# Fitting a minibinder to a Pricia tropism determinant domain

The surface this binder covers is a patchwork of short strands and loops, rich in acidic and small polar side chains. It belongs to the major tropism determinant N-terminal domain-containing protein from Pricia sp., and the 84-residue minibinder meets it with helices 3 and 4.

Target sequence: MREITFQKVLETQSATGAAKVGEYATTPDGRIWRYVKANEALVLSNALTRIANSDQDTVASTTDGAGDETIITQVSAGFTVGDFNDAYGLVDSGTGKGQFFKIKTNDATRLFLFSDYALSTTLVVGDSDIVIVRPYLAEKTATSTLNQIPLGIAQVAFTSGDFGYALISGPGSVLAGAALVANELCTPGDNTEGTLITVASGETVDDVSSFGRTLVANDTADVAGMIMADMW

Starting binder: MEELKKVLKKQNKKELEEYLEKVYEKEKDPEKGKEIFNEYMAVVRAFKNNAKSKKERYFFDYAMQYSMKLRKKTKEKYKKLASQ

Structure prediction before any mutation:
Amino acid sequence: MREITFQKVLETQSATGAAKVGEYATTPDGRIWRYVKANEALVLSNALTRIANSDQDTVASTTDGAGDETIITQVSAGFTVGDFNDAYGLVDSGTGKGQFFKIKTNDATRLFLFSDYALSTTLVVGDSDIVIVRPYLAEKTATSTLNQIPLGIAQVAFTSGDFGYALISGPGSVLAGAALVANELCTPGDNTEGTLITVASGETVDDVSSFGRTLVANDTADVAGMIMADMW
Amino acid sequence: MEELKKVLKKQNKKELEEYLEKVYEKEKDPEKGKEIFNEYMAVVRAFKNNAKSKKERYFFDYAMQYSMKLRKKTKEKYKKLASQ
Repeated sequence: MREITFQKVLETQSATGAAKVGEYATTPDGRIWRYVKANEALVLSNALTRIANSDQDTVASTTDGAGDETIITQVSAGFTVGDFNDAYGLVDSGTGKGQFFKIKTNDATRLFLFSDYALSTTLVVGDSDIVIVRPYLAEKTATSTLNQIPLGIAQVAFTSGDFGYALISGPGSVLAGAALVANELCTPGDNTEGTLITVASGETVDDVSSFGRTLVANDTADVAGMIMADMW
Repeated sequence: MEELKKVLKKQNKKELEEYLEKVYEKEKDPEKGKEIFNEYMAVVRAFKNNAKSKKERYFFDYAMQYSMKLRKKTKEKYKKLASQ
């Protein structure tokens, strides 16, 4: 696992180069961090989920032919250039089903794969289907969504499109969505995006996703709380 | 195509599902079915990219997922017909 300084773990970048999305790092105090890309502006202490179950964005494609298993062509796709940088894909039906790959970049009609993820089974036009996901594209937790994948907690602000580390293990700050009870499980808040609430004993909650447990109580919403993050 | 855009603008899950099922059930030619699917996905992707809220984006993402579900069912139907 990569070591990073306390100062650098709080820096954001407008372009890749500091790390690859999904990579873990440790600070000298033993906290663990995950590198993410912000899909919207994030503020300090926001609880994060990946862009919801809405990352599937492609279909039936062609392989580019003999000798080059690193290009998937989808005629008339209308992709935005670069949208799938560092995304993951799966051949989920048809010839080549089960192949998992990583996308280096894309143009309007072609997905360019990393060579280490080159396809081993040639895809068939009209038969092979693919799905693409961007599991490290971060947004604030939603208030109206059941179950969300805990991705991390922002310990620094991100401008939309920026890259940086989010806290996933160890003590840190969160935004309280309600009064917090110490030592209780934290789940996304019902009223404010990017906040957490505690799960009371015997309560029914709409979202059972856990980000960790509170370290201290507080009596009001809309303040910073303290969490023992546990998303590792 | 203009009807797909009207259905997408309404953002009604049931109307979307009924429309897509009718379109995919009606087409019996595998090559035309593939073309329709690819064209529809491109249109839905454009709506998703221009969505003004997370709620709208989620609806258009659902539209893509439902189309993919129907695509897979249709491919199986064509394979069974070809094996008879």

All structures and effects on binding here are computational predictions, not measurements. Each candidate adds mutations to the current lead, initially the starting binder, and is compared with it.

## Ala42 to Tyr, Ala46 to Gln

Should we consider this candidate a downgrade from the starting binder?

Result: No, a predicted upgrade. On helix 3, Ala42 only grazes the target's Ser76 and Ala77, whereas tyrosine rests against both and Gly78. Gln46 hydrogen-bonds to that glycine's backbone, where alanine made no lasting contact. A loop of small residues plausibly welcomes longer side chains, though we cannot divide the credit. Both mutations enter the current lead.

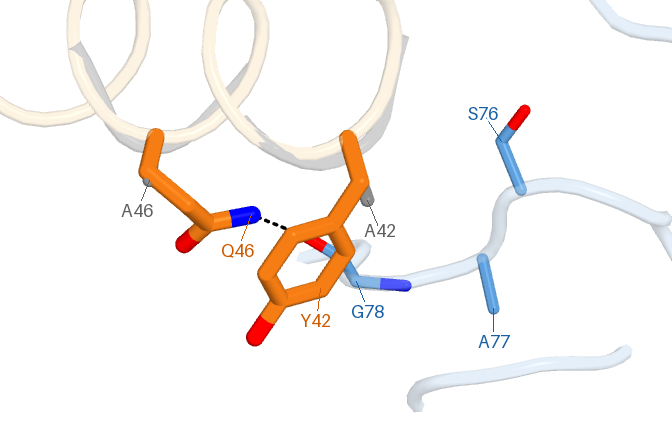
Ala42 to Tyr and Ala46 to Gln beside the target's Ser76, Ala77 and Gly78, with old side chains gray, new ones orange and target residues blue. Each close-up shows one of several predicted models, with close polar atoms joined by dashes; a bond that most other predictions lack is treated as absent in the text.

## Tyr42 to Ser, Arg45 to Asn, Gln65 to Lys

Claim: this candidate binds better than the current lead. Agree or disagree?

Result: Disagree; it is predicted to bind far worse, with no reliable placement on the target. Tyr42's ring is gone, as is Arg45, which pairs with the target's Asp55 and hydrogen-bonds to backbone at Gln56 and Ala77. Those losses seem likelier causes than replacing Gln65, which hardly makes contact.

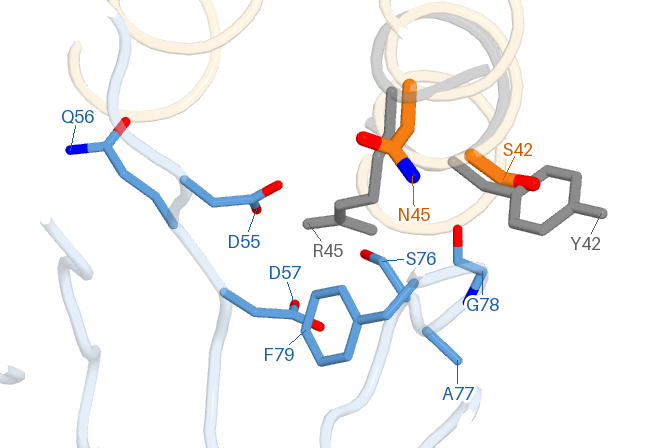
Arg45 to Asn and Tyr42 to Ser, laid onto the lead's pose, near the target's Asp55, Ala77 and Phe79.

## Met41 to Leu, Tyr58 to Asp, Gln65 to Asn

Do these mutations favour binding or disfavour it?

Result: They favour it, by prediction. Met41 lies against the target's Gln56, while leucine lies against its Asp57. On helix 4, Asn65 hydrogen-bonds to Gln56, which the longer glutamine only brushed. Asp58 gives up tyrosine's contact with the target's Ala52. The new hydrogen bond may help, but no mutation is tested alone. All three join the current lead.

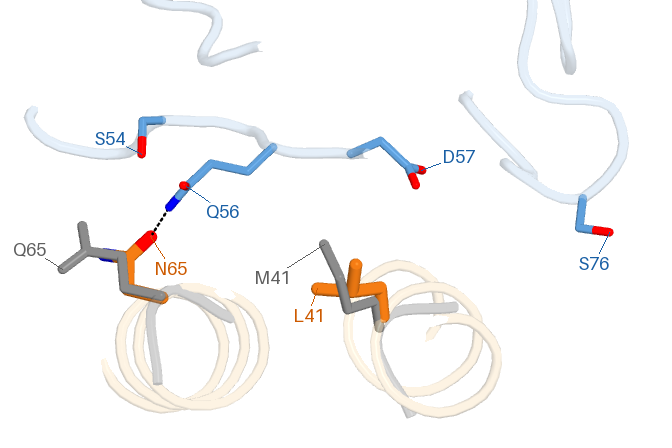
Met41 to Leu and Gln65 to Asn near the target's Ser54, Gln56 and Asp57.

## Met64 to Lys, Met68 to Phe

Does this pair reduce how well the binder holds on?

Result: Yes, the predicted hold is greatly reduced. Lys64 keeps methionine's contact with the target's Asp55 and adds a salt bridge. Phe68 touches the same target residues as before: Gln56, Asp57 and Asp129. Elsewhere, the binder's Lys48 comes near the target's like-charged Arg134, but the contacts hardly explain so large a drop.

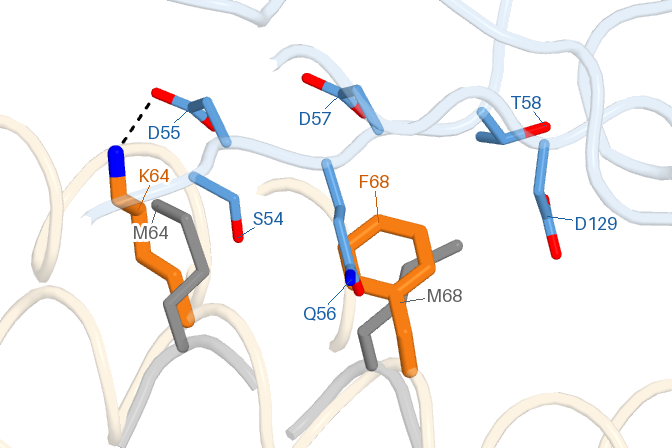
Met68 to Phe and Met64 to Lys by the target's Asp55, Gln56, Asp57 and Asp129.

## Tyr42 to Val, Lys54 to Arg, Asn65 to Arg

Does this trio confer improved recognition of the target?

Result: No, predicted recognition worsens sharply. Val42 touches the target's Ser76 instead of Ala77 and Gly78, and Arg65 loses the hydrogen bond to its Gln56. Arg54 trades lysine's salt bridges with the target's Glu40 and Glu193 for one with Glu139. Keeping a charge does not guarantee keeping its partners.

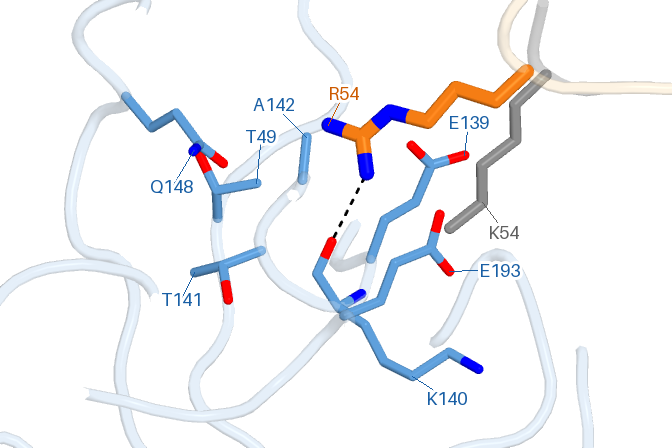
Lys54 to Arg among the target's Glu139, Lys140, Ala142 and Glu193.

## Glu25 to Lys, Lys72 to Arg

Would we regret ordering this candidate, as far as binding goes?

Result: Probably; binding is predicted to get worse. Position 25, on helix 2, has no lasting target contact either way. Lys72 pairs with the target's Asp92 and leans on Asp129, while arginine forms salt bridges with both. That looks attractive, so the contacts leave the decline unexplained.

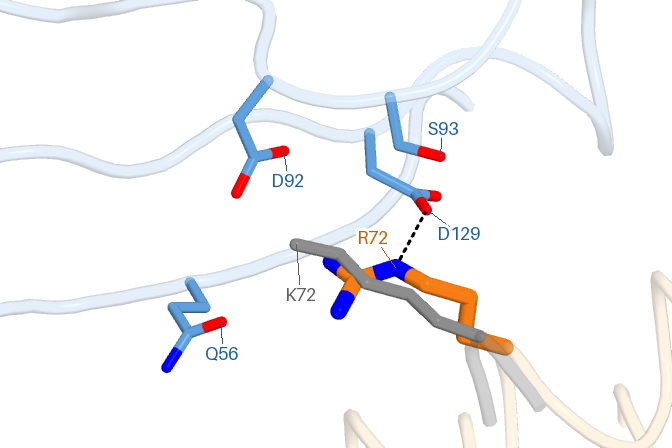
Lys72 to Arg beside the target's Asp92, Ser93 and Asp129.

## Asn38 to Leu, Asp61 to Glu, Met64 to Phe

Does this candidate count as a downgrade from the current lead?

Result: Yes, a large predicted downgrade. Position 38 stays marginal, and Glu61 keeps aspartate's contacts with the target's Asn53 and Ser54. Phe64 lies against the target's Asp57 instead of Asp55, while the binder's Arg45 loses its salt bridge to Asp55. The bulkier side chains may disturb the fit around that arginine.

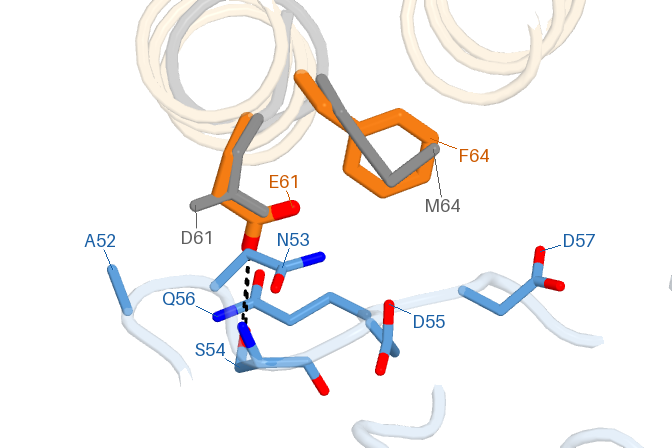
Asp61 to Glu and Met64 to Phe along the target's Asn53, Ser54, Asp55 and Asp57.

## Leu41 to Gln, Arg71 to Glu, Lys72 to Gly

Claim: these mutations make a better binder. Agree or disagree?

Result: Disagree; predicted binding is much worse, and its geometry is uncertain. In the lead, Leu41 touches the target's Asp57, and Arg71 and Lys72 pair with its Asp129 and Asp92, respectively. Glutamate probably brings repulsion to this acidic patch, while glycine removes a charge and may loosen helix 4.

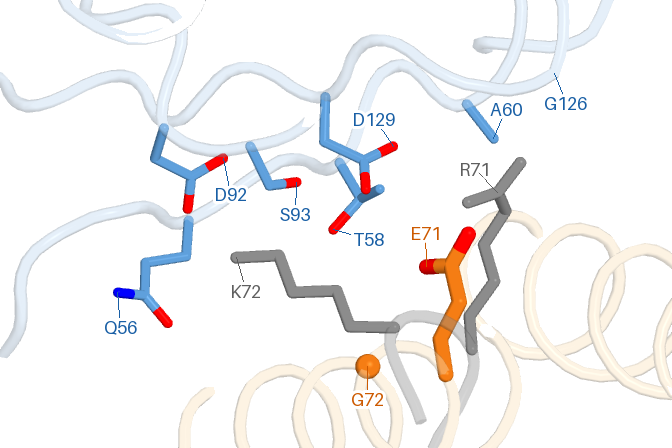
Arg71 to Glu and Lys72 to Gly near the target's Asp92, Gly126 and Asp129.

## Tyr42 to Arg, Arg45 to His, Arg57 to Asn

Is binding favoured or disfavoured here?

Result: Strongly disfavoured in the prediction, which finds no convincing arrangement. Tyr42's ring again leaves the target loop. Histidine, shorter and mostly neutral, is unlikely to reproduce Arg45's salt bridges to the target's Asp55 and Asp57. Asn57 also lacks the charge that paired with the target's Glu139.

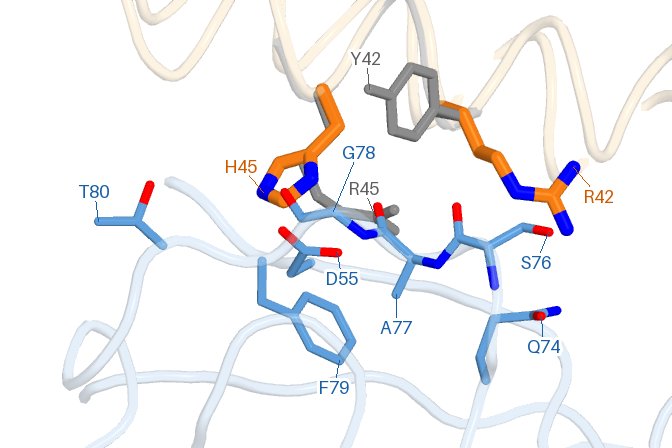
Arg45 to His and Tyr42 to Arg, laid onto the lead's pose, by the target's Asp55, Ala77, Gly78 and Phe79.

## Met64 to Lys, Lys72 to Arg

Do these two mutations loosen the binder's grip?

Result: Yes, the modelled grip is much weaker. Lys64 again forms a salt bridge with the target's Asp55, but Arg72 now only skims its Asp92 and Asp129, and the binder's Arg45 loses its hydrogen bond to the target's Gln56. Both Lys64 candidates fall steeply, suggesting that uncharged methionine fits better even beside an acid.

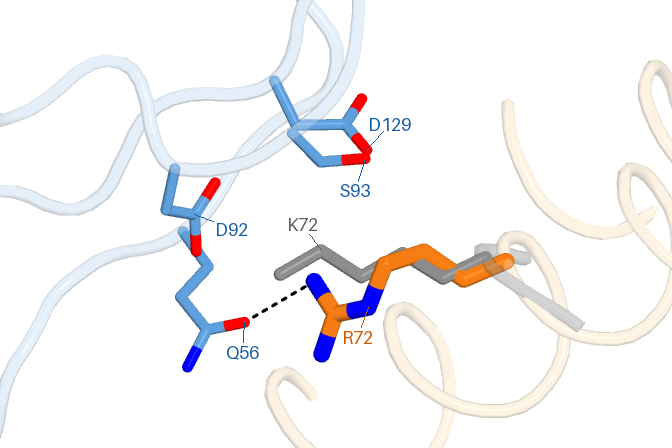
Lys72 to Arg near the target's Gln56, Asp92, Ser93 and Asp129.

## Arg45 to Leu, Lys54 to Arg, Asp58 to Thr

Does the target get recognised better with these changes?

Result: No, predicted recognition is far poorer, with no dependable binding mode. Leucine cannot supply Arg45's salt bridges or hydrogen bonds, which makes it the main suspect. However, Lys54's pairing with the target's Glu40 and Glu193 is also at stake. The binder's Asp58 has no steady contact to lose.

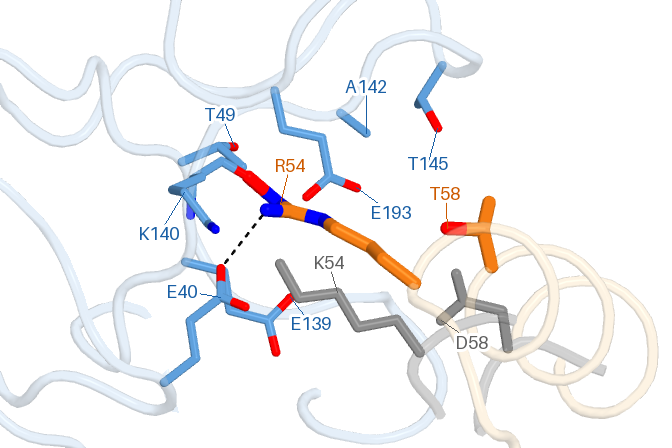
Lys54 to Arg and Asp58 to Thr, with the target's Glu40, Glu139 and Glu193.

## Asn38 to Asp, Met68 to Phe

Is this an order we would come to regret?

Result: Probably; expected binding declines. Asp38 loses asparagine's faint touch on the target's Thr58. Phe68 keeps methionine's neighbours, but the binder's Arg71 loses its hydrogen bond to the backbone of the target's Gly126. A rigid ring may fit less easily than a flexible chain.

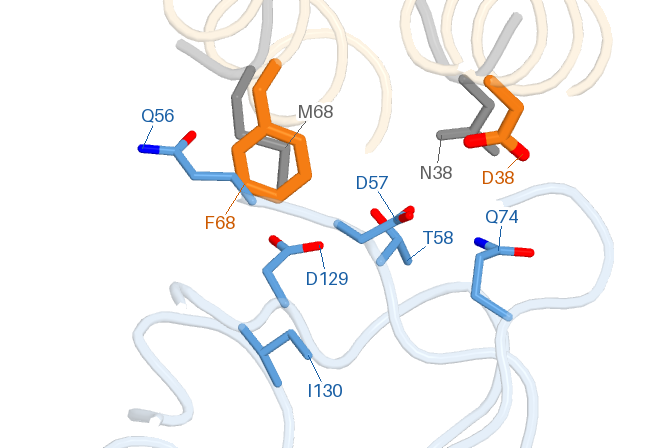
Met68 to Phe and Asn38 to Asp near the target's Gln56, Asp57, Thr58 and Asp129.

## Tyr42 to Phe, Arg57 to Gln, Asp61 to Tyr

Is this candidate a step down from the current lead?

Result: Yes, a steep predicted step down. Phe42 keeps the target's Gly78 but not Ala77. Gln57 abandons arginine's contacts with the target's Ile51, Asn53 and Glu139. Tyr61 swaps a hydrogen bond to the target's Ser54 backbone for one to Arg134. The binder's Lys54 also loses its salt bridges, so this end of helix 4 seems poorly anchored.

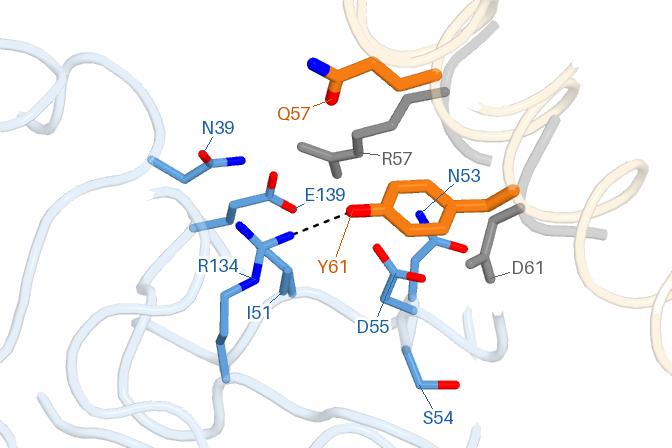
Arg57 to Gln and Asp61 to Tyr near the target's Ile51, Asn53, Ser54, Arg134 and Glu139.

## Tyr62 to His, Met68 to Phe

Claim: this pair improves on the current lead's binding. Agree or disagree?

Result: Disagree; it is computed to bind worse. Neither residue at position 62 steadily touches the target. Phe68 again keeps methionine's contacts, and again Arg71 loses its bond to the target's Gly126. Every Phe68 candidate falls behind, which points to the ring without isolating it.

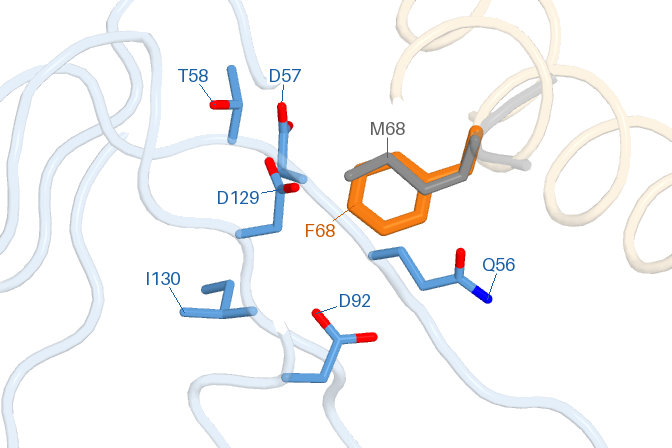
Met68 to Phe against the target's Gln56, Asp57 and Asp129.

## Arg45 to Lys, Lys75 to Gln

Do these substitutions help binding or hinder it?

Result: They are predicted to hinder it severely, leaving the binder's position unresolved. Lys45 retains the charge but lacks arginine's broad, hydrogen-bonding guanidinium group. Gln75 cannot preserve lysine's salt bridge to the target's Asp129, and its hydrogen bonds to Ser93 and Asp127 are at risk. Either change could be responsible.

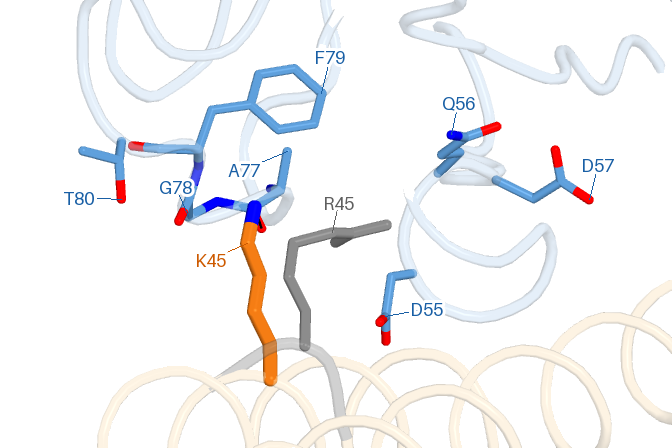
Arg45 to Lys near the target's Asp55, Asp57, Ala77 and Phe79.

## What this target wants

The best design carries Met41 to Leu, Ala42 to Tyr, Ala46 to Gln, Tyr58 to Asp and Gln65 to Asn. Its interface is confidently modelled, and its predicted binding is far better than the starting binder's.

Final sequence: MEELKKVLKKQNKKELEEYLEKVYEKEKDPEKGKEIFNEYLYVVRQFKNNAKSKKERDFFDYAMNYSMKLRKKTKEKYKKLASQ

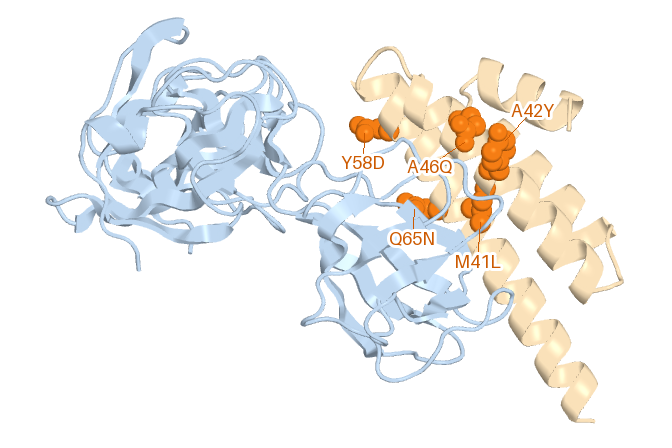
The final complex, target pale blue and binder pale orange, with side chains that differ from the start as orange spheres.

On helix 3, the predictions favour Tyr42 and Gln46 against the target's Ala77–Gly78 loop, with Leu41 beside its Asp57. They especially favour Arg45, spanning the target's Asp55, Asp57 and nearby backbone: every candidate replacing it, always alongside other mutations, loses a reliable placement.

On helix 4, they favour positive side chains at both ends: Lys54 and Arg57 for the target's Glu40, Glu193 and Glu139, and Arg71, Lys72, Lys75 and Lys79 for its Asp92, Asp127 and Asp129. Between these, they prefer short polar Asp61 and Asn65 for hydrogen bonding, and flexible methionines at 64 and 68.

The predictions advise against removing those charges, putting aromatic rings at 61, 64 or 68, adding lysine at 64, or treating lysine and arginine as interchangeable. Even on this acidic surface, a positive charge seems to help only where its side chain fits.